User: Which surface of this acylphosphatase, from Chloroflexota, does the nanobody cover?

Target: MTPNSELAAVRAVVQGRVQGVFFRASVCWRARELALSGYVRNLPGGEAVEVRAEGERNRLEQLVNYLHKGPPAARVKRVETDWSGHTGEYTGFNIRY

Starting nanobody: QVQLVESGGGSVQAGGSLRLSCAASGRTSSLAAMAWFRQAPGKERENVAVILLSGDGTYYAESVKGRFTISRDNAKNTVYLQMNSLKPEDTAVYYCAAVTSEDADFMTASGVSYWGQGTQVTVSS

Co-folded model of the target and the binder:
Amino acid sequence: MTPNSELAAVRAVVQGRVQGVFFRASVCWRARELALSGYVRNLPGGEAVEVRAEGERNRLEQLVNYLHKGPPAARVKRVETDWSGHTGEYTGFNIRY
Amino acid sequence: QVQLVESGGGSVQAGGSLRLSCAASGRTSSLAAMAWFRQAPGKERENVAVILLSGDGTYYAESVKGRFTISRDNAKNTVYLQMNSLKPEDTAVYYCAAVTSEDADFMTASGVSYWGQGTQVTVSS
Repeated sequence: MTPNSELAAVRAVVQGRVQGVFFRASVCWRARELALSGYVRNLPGGEAVEVRAEGERNRLEQLVNYLHKGPPAARVKRVETDWSGHTGEYTGFNIRY
Repeated sequence: QVQLVESGGGSVQAGGSLRLSCAASGRTSSLAAMAWFRQAPGKERENVAVILLSGDGTYYAESVKGRFTISRDNAKNTVYLQMNSLKPEDTAVYYCAAVTSEDADFMTASGVSYWGQGTQVTVSS
């Protein structure tokens, strides 16, 4: 048992130029590298993406750090996060439409 | 319609290098990303590397990071895979793939719009 191996969940809302730039696909790639589960989806209005992720707390923090950057064509203005307990409800990490 | 033609496959000893090419023709202005997948005998086709055609993003499978480089020619509809430090585990048919939508999950075969015919890479110990 190691420190920071605690399972957690996070919901992030990423605002900016984040739709139509492969943002969702790049988040999936990064989350799968980190062995996280959950999803990413576009939010109405064209300027935001929602991420829900579960896994080890340290790896979730790495994903959140990535969300501040995104793929090269993205322009992230803000990332809002809400942390919670792990539910185990997700299999894999997928784009949700 | 888009056609993808791979070249550069062959046999090499472990530690060697190969460079794959994929030439795209047809309605290539519709392409948003290109990728390489591979399929070893008895295994499912897996993503190896991706390049975004707008914005220059690249992504690599963990098993090939540091050894393989995906790139493209600025003036051509051609994508390359430079494969260095090859291992027997890299033996597979390598497929060029093209994606037309920024909404696609380019990590999975179901997100691919067009496939090439495949080129064999064989790495002997």

Advisor: It covers the target's helix bearing Arg24, Trp29 and Arg32, plus neighboring loops bearing Phe22, Pro72 and Tyr97. Numbering is sequential along each chain, not by antibody convention. All structures and binding effects here are computed, not measured.

User: What does the first trial, D105R in the binder's CDR3, do?

Advisor: It is expected to reduce affinity sharply. Asp105 forms a salt bridge with the target's Arg32, and arginine would probably turn that attraction into repulsion. The variant has no reliable pose, so its contacts are unknown.

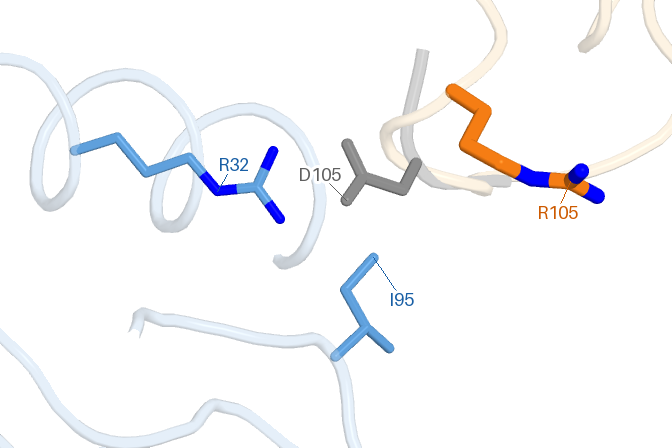
D105R near the target's Arg32 and Ile95, with the old side chain gray, the new orange and target residues blue. Dashes in these pictures mark polar contacts in a single prediction; some don't hold up in repeat predictions, and the text doesn't count them.

User: And Y59V, in CDR2?

Advisor: It scores below the reference, the best design so far. Tyr59 lies against the target's Ser26 and Trp29. Valine may be too short to cover them, though its placement is uncertain.

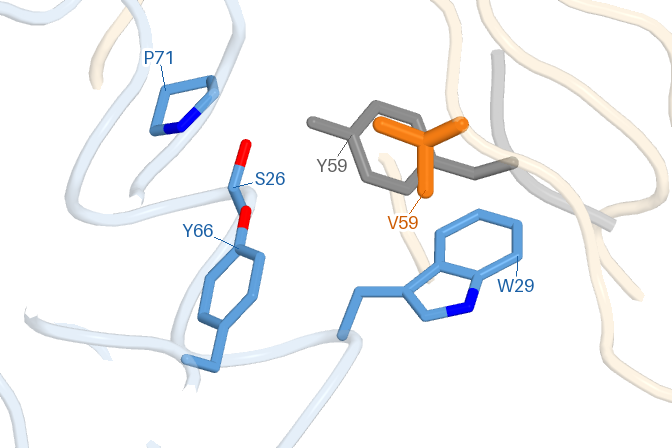
Y59V with the target's Ser26 and Trp29.

User: What about G55E+G57R?

Advisor: The pair is inferior by the score. Both CDR2 glycines graze the target's Pro72. Long, charged side chains might crowd it, but without a dependable pose the cause stays open.

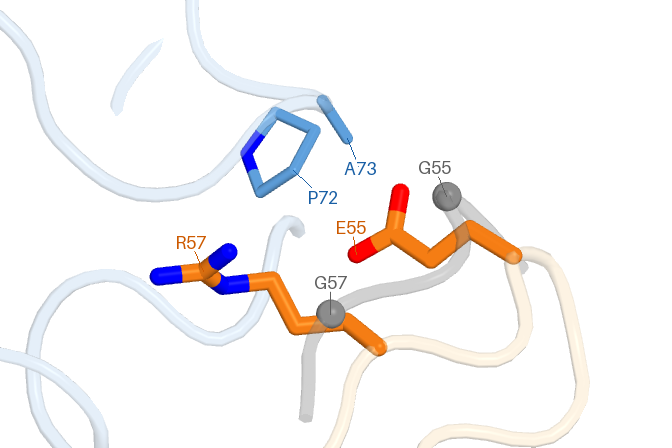
G55E+G57R with the target's Pro72 and Ala73.

User: How does D105Y+T108W fare?

Advisor: It scores far below the reference and finds no settled position. Tyrosine cannot keep Asp105's salt bridge to the target's Arg32, while tryptophan adds bulk where Thr108 only brushes that arginine. Either could contribute.

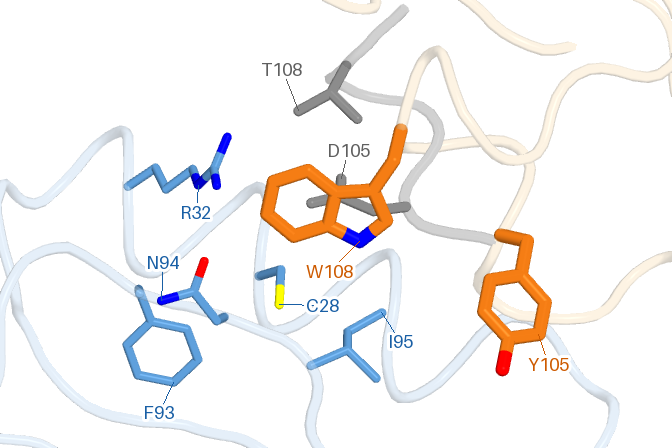
D105Y+T108W around the target's Arg32.

User: And A33W+L52F?

Advisor: Together they are expected to reduce affinity. Ala33 in CDR1 and Leu52 in CDR2 already touch the target's Phe22, so added rings may overfill the space. No trustworthy pose confirms that.

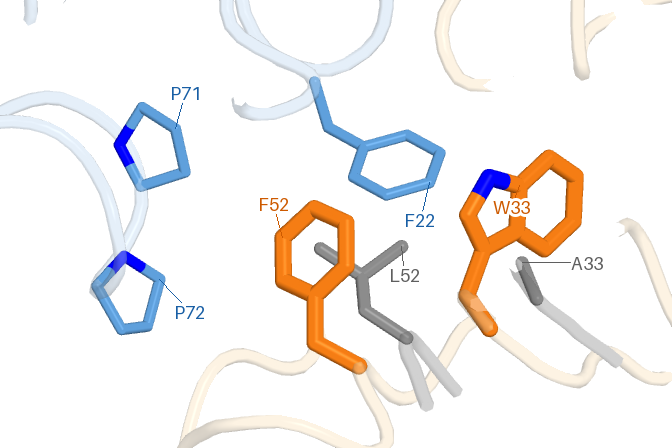
A33W+L52F with the target's Phe22, Pro71 and Pro72.

User: What happens with A33L+F106M?

Advisor: It is far inferior by the score, and its binding mode is unresolved. Phe106 in CDR3 nestles among the target's Phe22, Ala25 and Trp29. Flexible methionine may fill that site poorly, or leucine may crowd Phe22 where Ala33 fits.

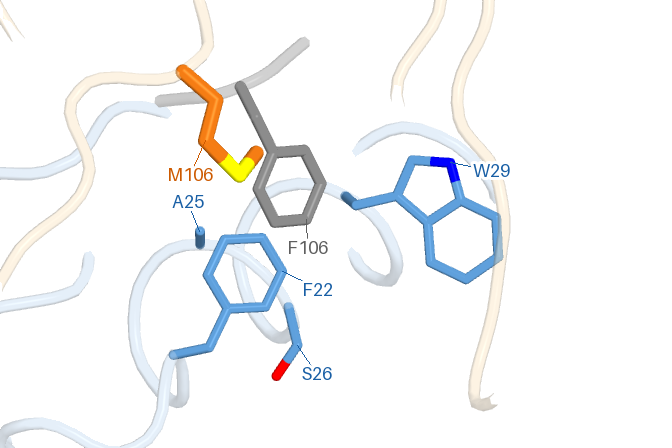
F106M with the target's Phe22, Ala25 and Trp29.

User: How about S101R+D103P+A104I+D105S in CDR3?

Advisor: A large drop in affinity is expected. Asp103 pairs with the target's Arg24 and makes a backbone hydrogen bond to Tyr97, while Asp105 pairs with Arg32. Both charges go, and bulk arrives where Ser101 and Ala104 skim the target's Phe22 and Ala25. The pose is unreliable, and no single change can be blamed.

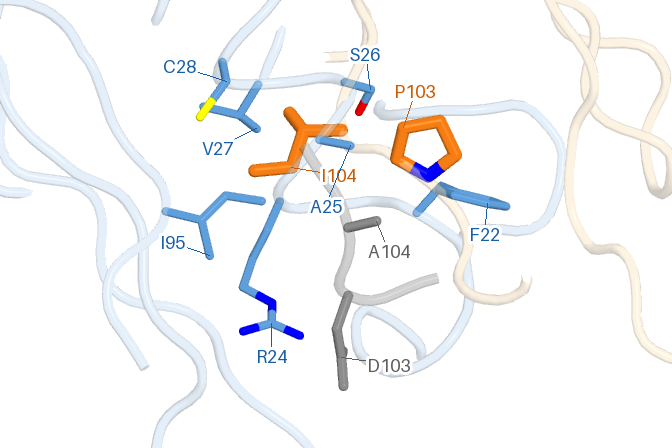
D103P+A104I laid onto the earlier design's pose, near the target's Arg24 and Ala25.

User: And G57V+D103I?

Advisor: This scores well below the reference, without a convincing pose. Isoleucine offers the target's Arg24 no countercharge, a plausible cause, though valine beside its Pro72 may also matter.

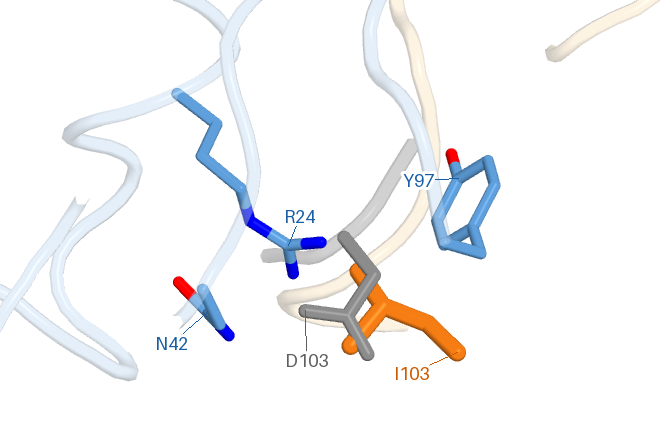
D103I laid onto the earlier design's pose, with the target's Arg24, Asn42 and Tyr97.

User: What does V50I+D103N give?

Advisor: A much inferior score, and no clear placement. Asparagine keeps aspartate's size but is neutral, suggesting that the target's Arg24 needs the charge. However, Val50 in CDR2, lightly touching the target's Trp29, also grows.

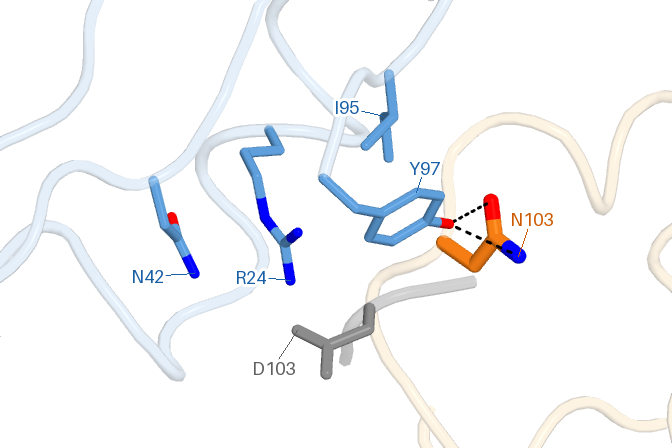
D103N with the target's Arg24, Asn42 and Tyr97.

User: And F106Y alone?

Advisor: It is expected to reduce affinity. The pose is uncertain, but the added hydroxyl probably suits the largely nonpolar site among the target's Phe22, Ala25 and Trp29 poorly.

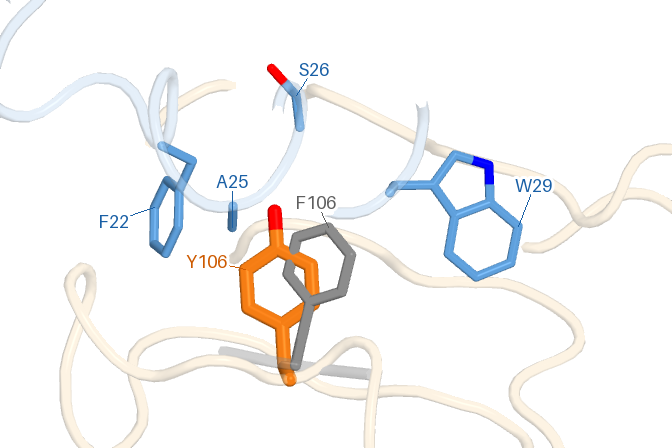
F106Y with the target's Phe22, Ala25 and Trp29.

User: What about A32K, in CDR1?

Advisor: It scores above the reference and replaces it. Like alanine, lysine rests against the target's Phe22, perhaps offering the ring more surface through its long chain. The binder's Glu102 also gains contact with the target's Val21.

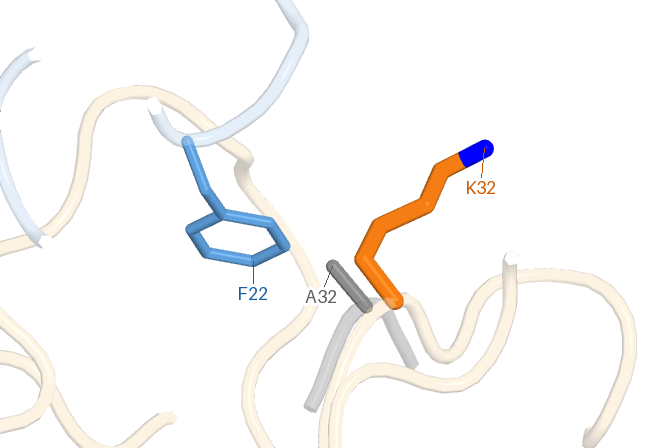
A32K with the target's Phe22.

User: How does L52A+S54R do on that background?

Advisor: It is expected to reduce affinity greatly. Alanine likely gives up Leu52's packing against the target's Phe22, and arginine adds bulk where Ser54 just reaches the target's Ala73. No firm pose emerges to distinguish these effects.

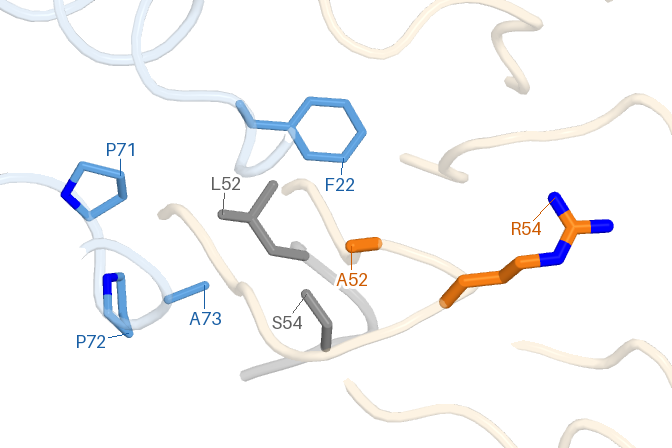
L52A+S54R with the target's Phe22, Pro72 and Ala73.

User: And G57A+M107A?

Advisor: It is far superior by the score, and both changes are carried forward. Ala57 sits against the target's Pro72, which glycine only grazes. Ala107 keeps methionine's contact with the target's Trp29 but leaves Arg32. Better packing at the proline or more room for the arginine could explain the gain; neither change is tested alone.

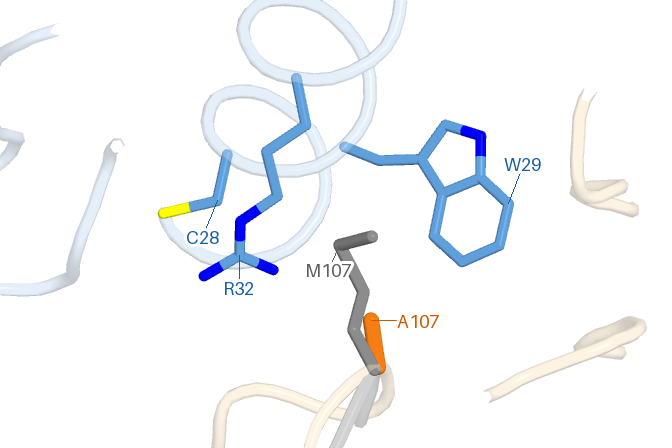
M107A with the target's Cys28, Trp29 and Arg32.

User: What does Y59F do?

Advisor: It scores about level with the reference, so tyrosine stays. Phenylalanine covers the target's Ser26 and Trp29 just as tyrosine does. Alongside the valine result, this suggests that the ring matters more than the hydroxyl.

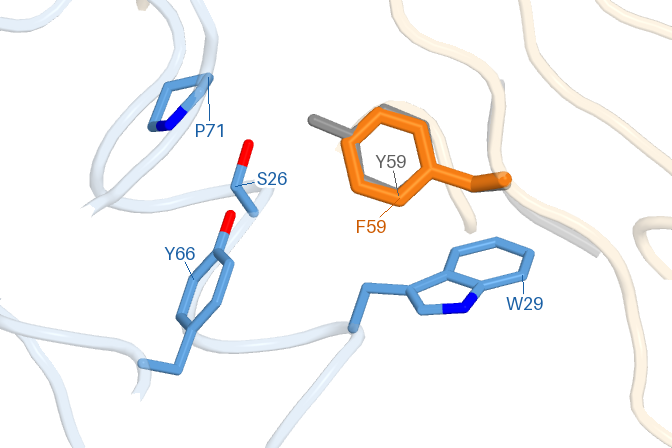
Y59F with the target's Ser26 and Trp29.

User: And L31I+S54A+E102A+A109P?

Advisor: The set is expected to enhance affinity and becomes the reference. Ala54 lightly touches the target's Pro72 and Ala73, where serine by now has no stable contact. Ala102 keeps glutamate's contacts with the target's Gly20 and Phe22 but loses Val21. Positions 31 and 109 make no lasting target contact before or after. These contacts do not single out a cause.

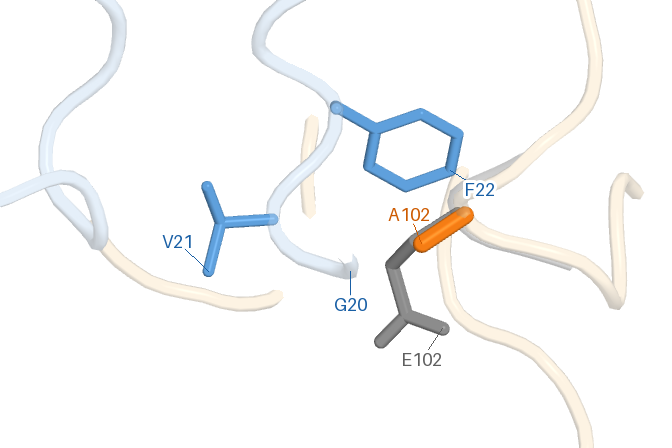
E102A with the target's Gly20, Val21 and Phe22.

User: What about D105Q?

Advisor: It scores far below the reference. Glutamine settles against the target's Ala25, and the salt bridge to Arg32 is gone. Every replacement tried here removes the negative charge and fares badly, suggesting that polarity alone is not enough.

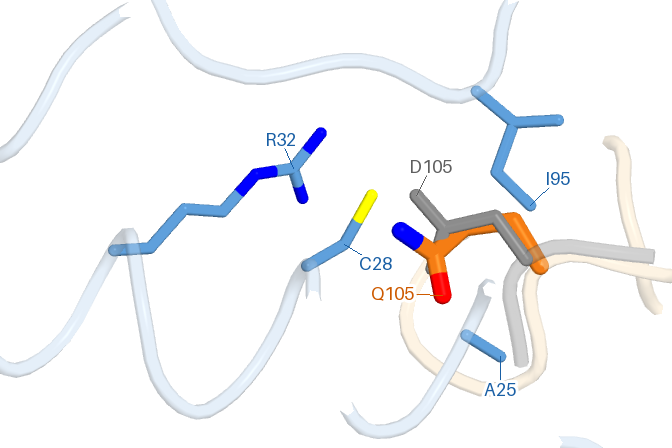
D105Q with the target's Ala25 and Arg32.

User: Which design is best overall, and what does this target want?

Advisor: The best carries L31I+A32K+S54A+G57A+E102A+M107A+A109P. It scores far above the start, with a confidently predicted interface.

Final nanobody: QVQLVESGGGSVQAGGSLRLSCAASGRTSSIKAMAWFRQAPGKERENVAVILLAGDATYYAESVKGRFTISRDNAKNTVYLQMNSLKPEDTAVYYCAAVTSADADFATPSGVSYWGQGTQVTVSS

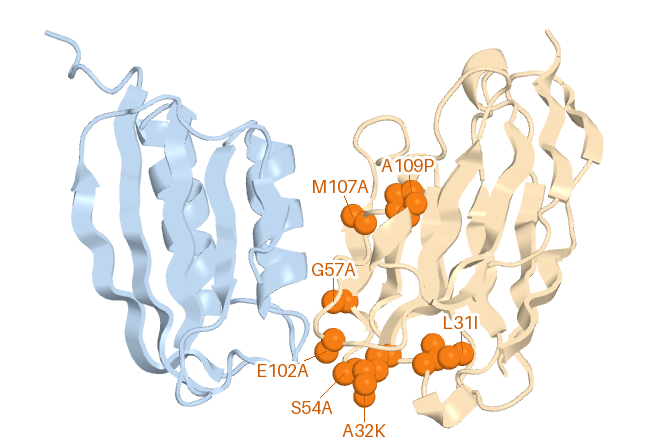
The final complex, target pale blue and binder pale orange, with changed side chains as orange spheres.

The predictions favor aspartates at binder positions 103 and 105, facing the target's Arg24 and Arg32; the evidence is cleaner for 105, which is changed alone. They favor phenylalanine at 106, among the target's Phe22, Ala25 and Trp29, and an aromatic ring at 59, against Ser26 and Trp29.

Around the target's Phe22, they favor lysine at binder position 32 while retaining Ala33 and Leu52. Alanines at 54, 57, 102 and 107 suit the interface, though each is supported only in combination.

They argue against removing either aspartate's charge, adding a hydroxyl at 106 or trading the ring at 59 for a small side chain. More tentatively, they discourage bulk at 33 and large side chains beside the target's Pro72 and Ala73.